# Substitutions in a nanobody designed against UPF0250 protein AMJ58_02220

Target, UPF0250 protein AMJ58_02220 from unclassified Gammaproteobacteria: MSGHDDLFEFPCEFPIKVMGHDTEAFRSLTLAIVERHAGPLPATRISQRSSSRGRFLSMTYTITAQSRDQLDDIYRELSASGVVLVAL

Starting nanobody binder, numbered sequentially: QVQLQESGGGLVQAGGSLRLSCAASGTLRRVLHMGWYRQAPGKEREFVAAILFLGFAYYADSVKGRFTISRDNAKNTVYLQMNSLKPEDTAVYYCAVTILNRGSSDEDEYWGQGTQVTVSS

Predicted structure:
Amino acid sequence: MSGHDDLFEFPCEFPIKVMGHDTEAFRSLTLAIVERHAGPLPATRISQRSSSRGRFLSMTYTITAQSRDQLDDIYRELSASGVVLVAL
Amino acid sequence: QVQLQESGGGLVQAGGSLRLSCAASGTLRRVLHMGWYRQAPGKEREFVAAILFLGFAYYADSVKGRFTISRDNAKNTVYLQMNSLKPEDTAVYYCAVTILNRGSSDEDEYWGQGTQVTVSS
């Protein structure tokens, strides 16, 4: 949990999960943020799941993460986007 | 594997505070996040708060400004400081850890047994 070098070996397959209201803005902006840092993602690396009651949407973007700094940048932009309720 | 032990639950008057702890032990590599969920009788389990390995923290809207999640990496422990408690916060609180499997994007989830929090009016 604490050691950075032991936590993850880069490059690695990394599933970025974001949750928000099911809006086109949420879908388009979260994808744009991830692709700006990780490059275009094929549909096979994008999945979605509706939450209970259908008011929330969970998107999972699986990238080949190159570094901790790349992930930091992605999560920072997702947090600042205004459309992401939770990023995990 | 990973074992989780929650503590710090109990009975408290509305407006009071509690601090929950979740001590994690076992093989703790590639931890994506640790968090707290809660379940009141007759309701579905709901997200409360999570902290990522990167240090970002997220909160359910119902607890923002009142609850704070933090971690102590030396003790492999995550905390939930719960202030300004309301009767609506009454629930069993569960700690959860999500770990990324080596060589894949598959995740494993581990859950504690839960700790009861009861807020009296």

All structures and binding effects described here were computed, not measured in a laboratory.

## Round 1: R30L and F53Y

Binder R30, in CDR1, touched target F8 and made a backbone hydrogen bond with L7. Binder F53, in CDR2, lay against target F8 and F14. Predicted affinity fell sharply, and the starting design remained the running best. The variant could not be placed reliably. An added hydroxyl may suit those phenylalanines poorly, although R30L could also have been responsible.

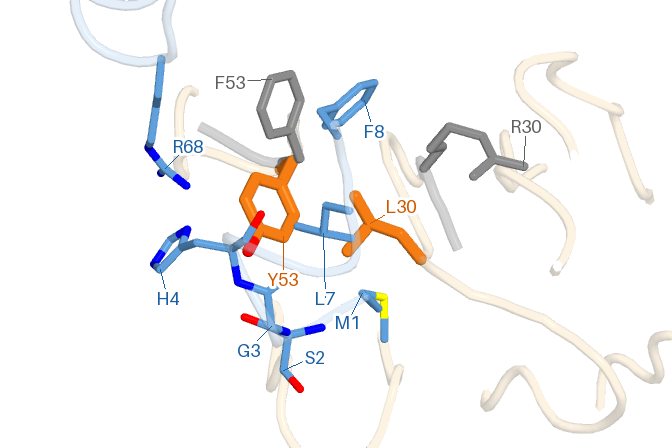
R30L and F53Y overlaid on the earlier pose near target L7, F8 and R68, with old side chains gray, new ones orange and target residues blue. These views use one predicted model apiece and draw its polar contacts as dashes; only those that persist from model to model count as bonds in the text.

## Round 2: L52I

Binder L52, in CDR2, contacted target Y75, A87 and L88. The variant scored above the starting design and became the running best. I52 kept Y75 and L88 but left A87, so its branched shape may simply have fitted this hydrophobic patch better.

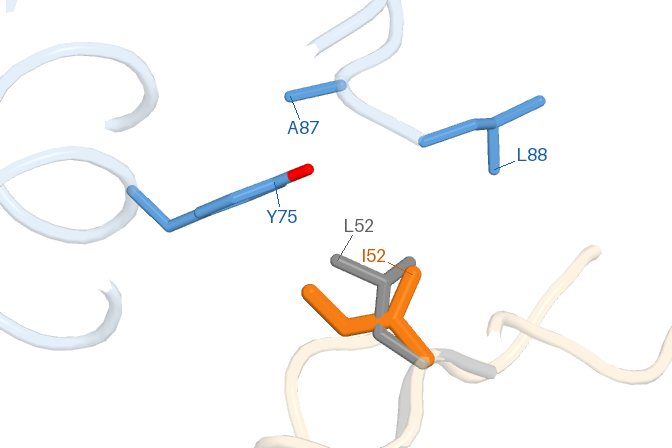
L52I with target Y75, A87 and L88.

## Round 3: L28W and S105M

Binder L28, in CDR1, had no stable contact, while S105, in CDR3, rested against target E13 and P15. The pair brought a large predicted loss and was dropped. No dependable pose emerged, and either larger side chain might have caused crowding.

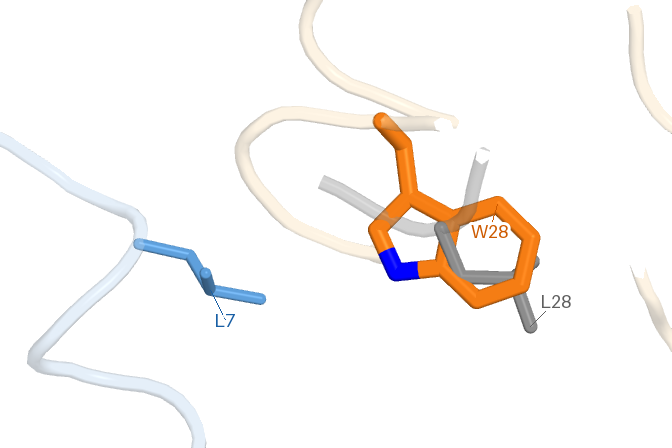
L28W overlaid on the earlier pose beside target L7.

## Round 4: V31Y and L32Y

In the binder's CDR1, V31 grazed target F8, and L32 nestled against F8 and F14. The variant scored far below the running best and was discarded. Its position on the target was uncertain, perhaps because two tyrosines were too bulky there.

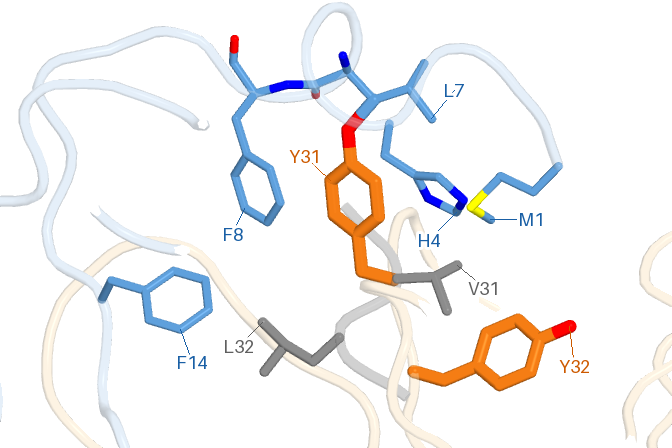
V31Y and L32Y near target L7, F8 and F14.

## Round 5: L28I, L54I and F56Y

Binder L28 lacked a stable contact. In CDR2, L54 met target helix residues R68, L71, D72 and Y75, and F56 met Y75 and R76. Predicted affinity fell, and none was kept. Binder I28 stayed unengaged, Y56 added target S79, and I54 lost target L71, which binder F53 now touched along with R68. A poorer fit against the helix is one possible cause.

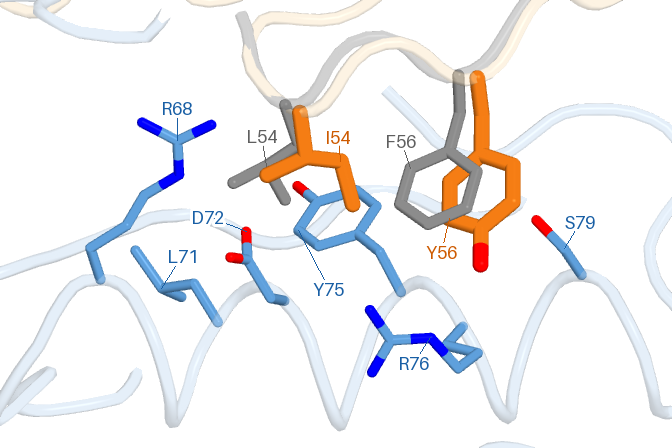
L54I and F56Y with target R68, L71, D72, Y75, R76 and S79.

## Round 6: R30G, Y58F and D106L

Binder R30 touched target F8. Binder Y58, in CDR2, hydrogen-bonded to target S79 and covered V86 and A87, while D106, in CDR3, had no regular partner. Predicted affinity was essentially unchanged, so the running best stood. Binder G30 only brushed target L7 and F8, F58 lost the hydrogen bond, and L106 reached target E13 and T62. Gains and losses may have cancelled.

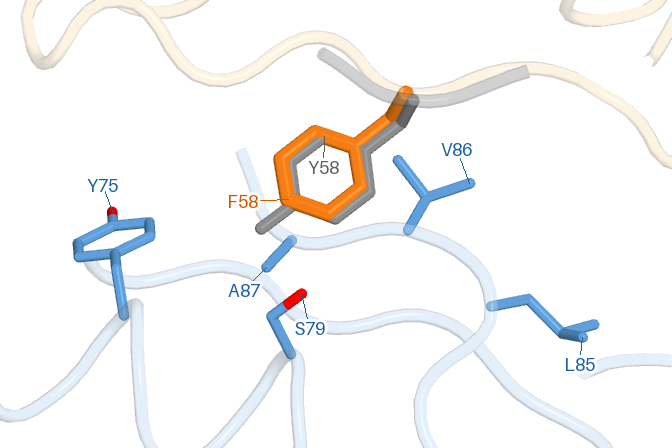
Y58F with target S79, V86 and A87.

## Round 7: S104G and E107P

In the binder's CDR3, S104 skimmed target E13, and E107 touched P15 and formed a salt bridge with K17. The variant scored level with the running best and was not adopted. Binder P107 kept target P15, and G104 lightly touched E13 and P15. The salt bridge seemed dispensable, although a new hydrogen bond from binder N76 to target H4 may have compensated.

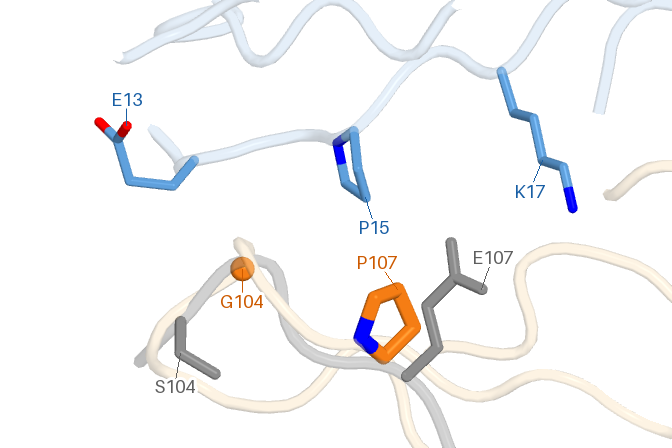
S104G and E107P with target E13, P15 and K17.

## Round 8: S104T and S105A

Binder S104 lay at the edge of target E13, and S105 contacted E13 and P15. A predicted gain followed, and both substitutions joined L52I in the running best. The contacts were unchanged and did not explain the gain, though alanine's methyl group could suit the proline ring better than a hydroxyl.

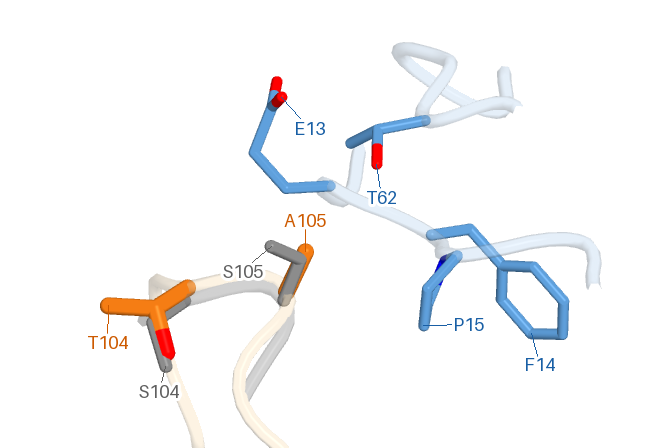
S104T and S105A with target E13, P15 and T62.

## Round 9: Y58D

Binder Y58 hydrogen-bonded to target S79 and lay over V86 and A87. The substitution gave a predicted loss and was rejected. Binder D58 kept target V86 and hydrogen-bonded to the A87 backbone, while the salt bridge from binder R102 to target E9 disappeared. A small, charged group probably covered this nonpolar surface less well than a ring.

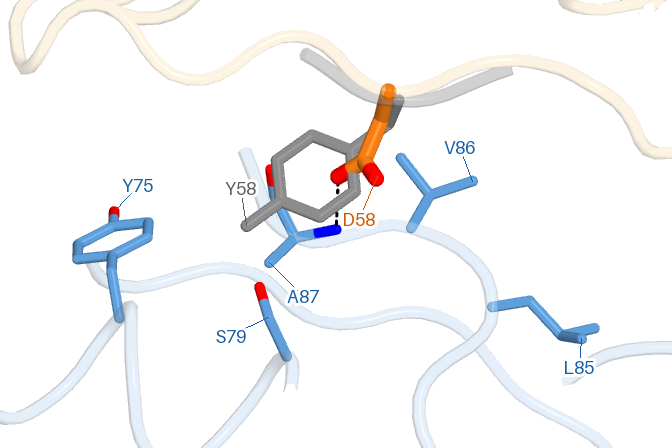
Y58D with target S79, V86 and A87.

## Round 10: Y58F

Alone, this substitution removed just the hydroxyl linking binder Y58 to target S79. Predicted affinity held steady, and tyrosine was retained. Binder F58 touched target S79, V86 and A87. Together with round 9, this suggested that the ring mattered more than the hydrogen bond.

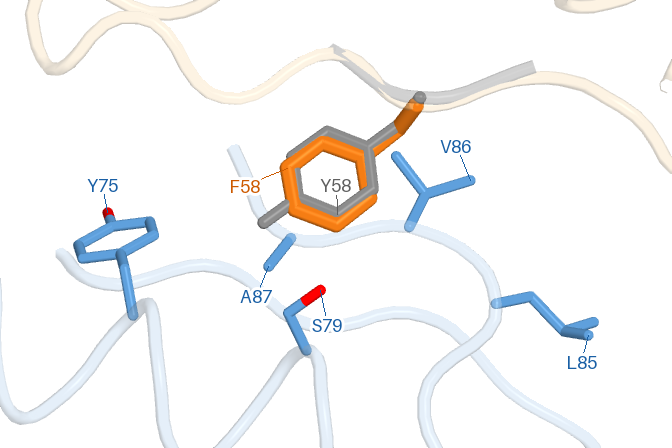
Y58F beside target S79, V86 and A87.

## Round 11: R102K

Binder R102, in CDR3, formed a salt bridge with target E9. The variant scored about the same as the running best, which kept arginine. Lysine preserved the charge but hardly reached E9, implying that a close ion pair added little.

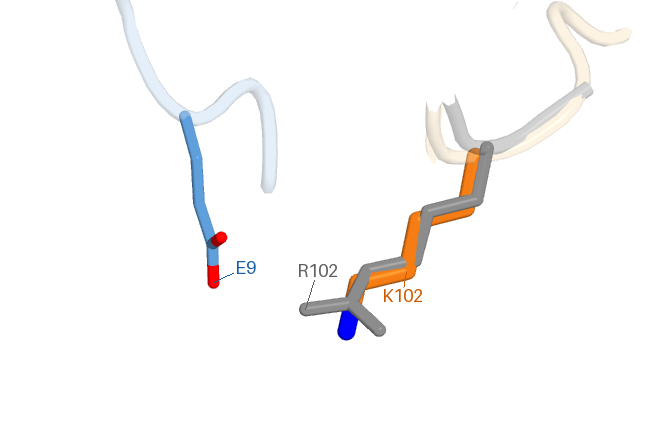
R102K with target E9.

## Round 12: V31I, F56I and L100I

Binder V31 grazed target F8, F56 lay along Y75 and R76, and L100, in CDR3, contacted F8 and P15. Predicted affinity fell, and the set was dropped. Binder I31 and I100 kept the same partners, but I56 made only slight contact, and F53 replaced L54 against target L71. Reduced coverage of the helix was a plausible cause.

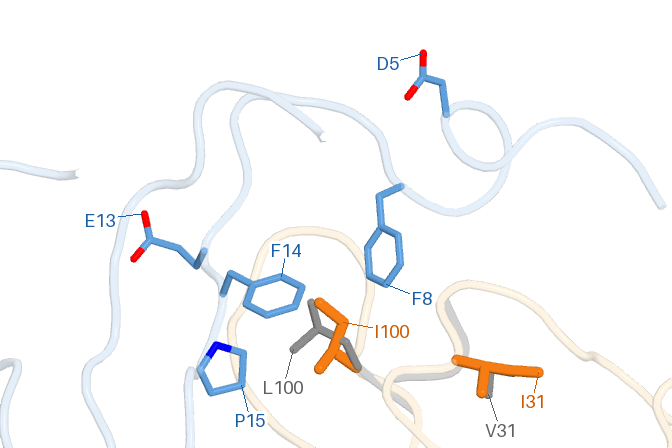
V31I and L100I with target F8, F14 and P15.

## Round 13: L28Y, F53L and T104Y

Binder L28 and T104 lightly touched target D5 and E13, respectively. Binder F53 sat against target F8 and F14, its backbone hydrogen-bonded to R68. The predicted loss was large, and the running best was unchanged. No reliable pose was found. Removal of the ring at binder position 53 may have contributed, as may either new tyrosine.

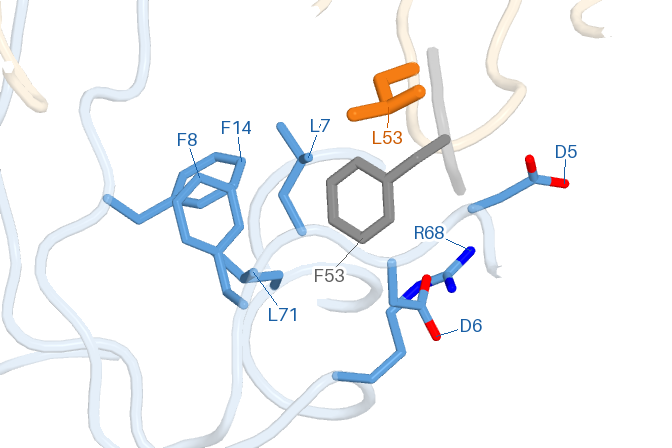
F53L near target F8, F14 and R68.

## Round 14: F53V and E107G

Binder F53 engaged target F8, F14 and R68, while E107 engaged P15 and K17. This variant scored far below the running best and was set aside. Binder V53 retained only target F8, G107 had no lasting contact, and binder L54 and F56 lost target D72 and R76, respectively. Since round 7 tolerated losing the K17 salt bridge, the missing phenylalanine was the likelier cause, though glycine may also have loosened CDR3.

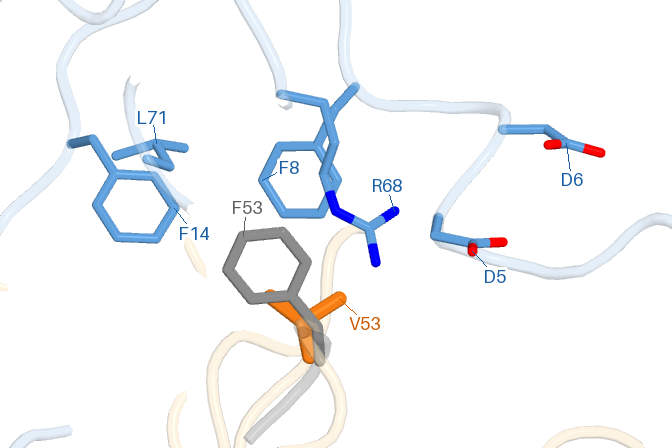
F53V with target F8, F14 and R68.

## Round 15: I52T, L100A and T104P

Binder I52 contacted target Y75 and L88, L100 contacted F8 and P15, and T104 skimmed E13. Predicted affinity fell steeply, and none was carried forward. Binder T52 lost target Y75, A100 lost F8, and P104 met T62, while binder R102 and A105 lost their contacts. Smaller side chains probably left hydrophobic surface uncovered, and proline may have reshaped CDR3.

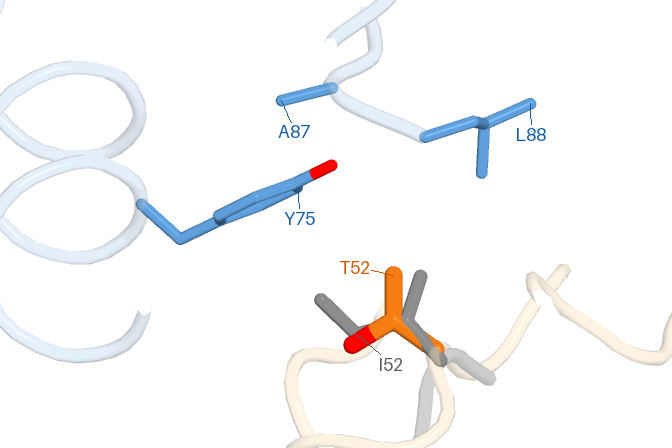
I52T with target Y75, A87 and L88.

## Round 16: I52D and R102Y

Binder I52 sat against target Y75 and L88, and R102 paired with E9. A large predicted loss left the running best in place. The binding pose was unresolved. Placing a charge on a hydrophobic patch was the more obvious liability, but the two substitutions were not separated.

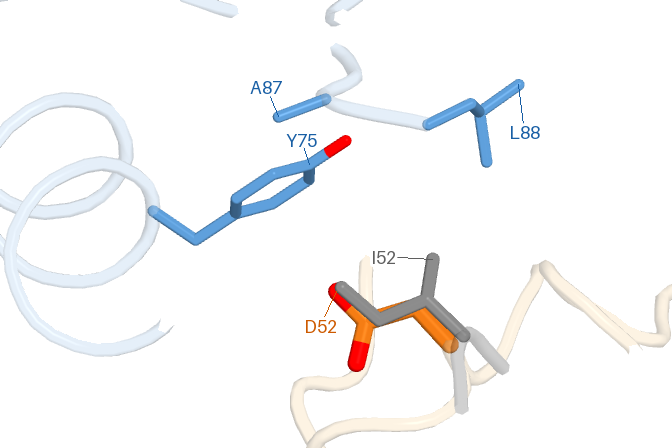
I52D near target Y75, A87 and L88.

## Round 17: A57T, N101R and E107T

Binder A57 in CDR2 and N101 in CDR3 had no stable contacts, whereas E107 touched target P15 and paired with K17. Predicted affinity rose, and all three entered the running best. Binder T57 and R101 remained unengaged, and T107 only brushed target P15, so direct contacts did not explain the gain. The added net positive charge might have complemented nearby acidic target residues such as E9 and E13.

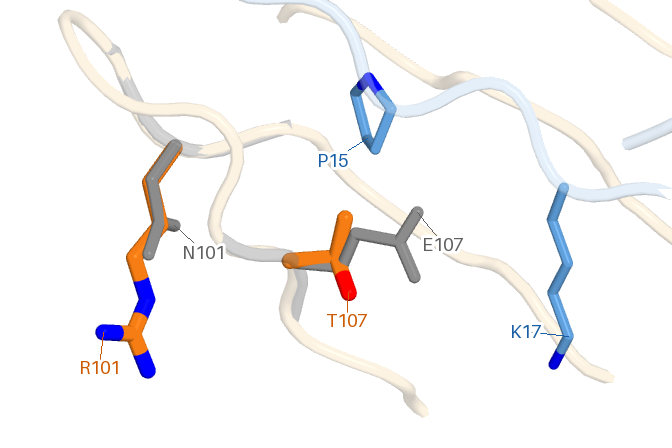
N101R and E107T with target P15 and K17.

## Round 18: H33V

Binder H33, in CDR1, rested against target L88. The variant scored below the running best, so histidine stayed. Valine still touched L88, leaving the cause unclear, though it may have filled the space less well than the ring.

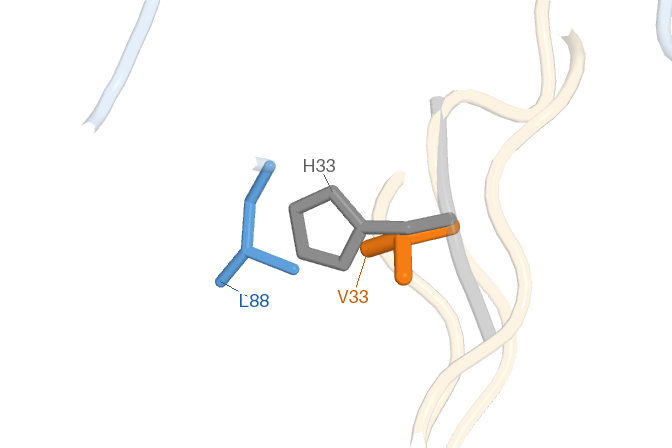
H33V with target L88.

## Final design

The best design overall came from round 17 and carried L52I, A57T, N101R, S104T, S105A and E107T. It scored far above the start, with a confidently predicted interface. That model also showed framework salt bridges from binder E44 to target R53 and from binder R71 to target D5.

Final sequence: QVQLQESGGGLVQAGGSLRLSCAASGTLRRVLHMGWYRQAPGKEREFVAAIIFLGFTYYADSVKGRFTISRDNAKNTVYLQMNSLKPEDTAVYYCAVTILRRGTADTDEYWGQGTQVTVSS

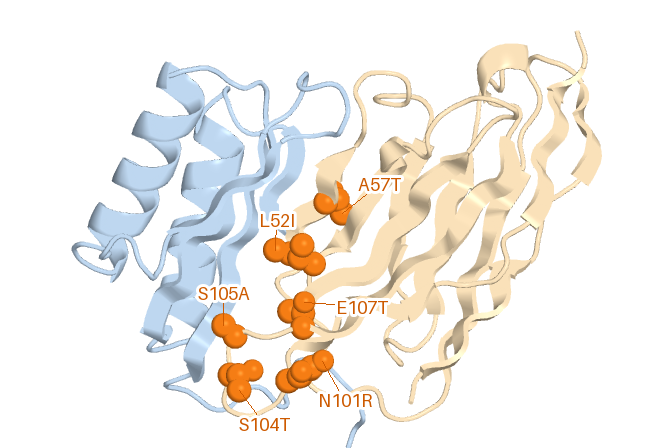
The final complex, with the target pale blue, the binder pale orange and side chains that differ from the start as orange spheres.

## What the target wants from a binder

The predictions favored hydrophobic coverage of two regions. Target F8, F14 and P15 were covered by binder L32, F53 and L100. Every variant that replaced F53 suffered a large predicted loss, although each carried other substitutions. The target helix around Y75 and the strand from V86 to L88 were covered by binder H33, F47, I52, L54, F56 and Y58. Here the predictions preferred isoleucine to leucine at binder position 52, histidine to valine at 33, and either aromatic ring tested to aspartate at 58. Less directly, they supported keeping L54, F56 and a small residue at 105.

The hydrogen bond to target S79 and the salt bridges to E9 and K17 appeared less important. The predictions argued against small polar or acidic residues on the hydrophobic patches, against shrinking the side chains that cover them, and, more tentatively, against bulky aromatics at binder positions 28, 31 and 32.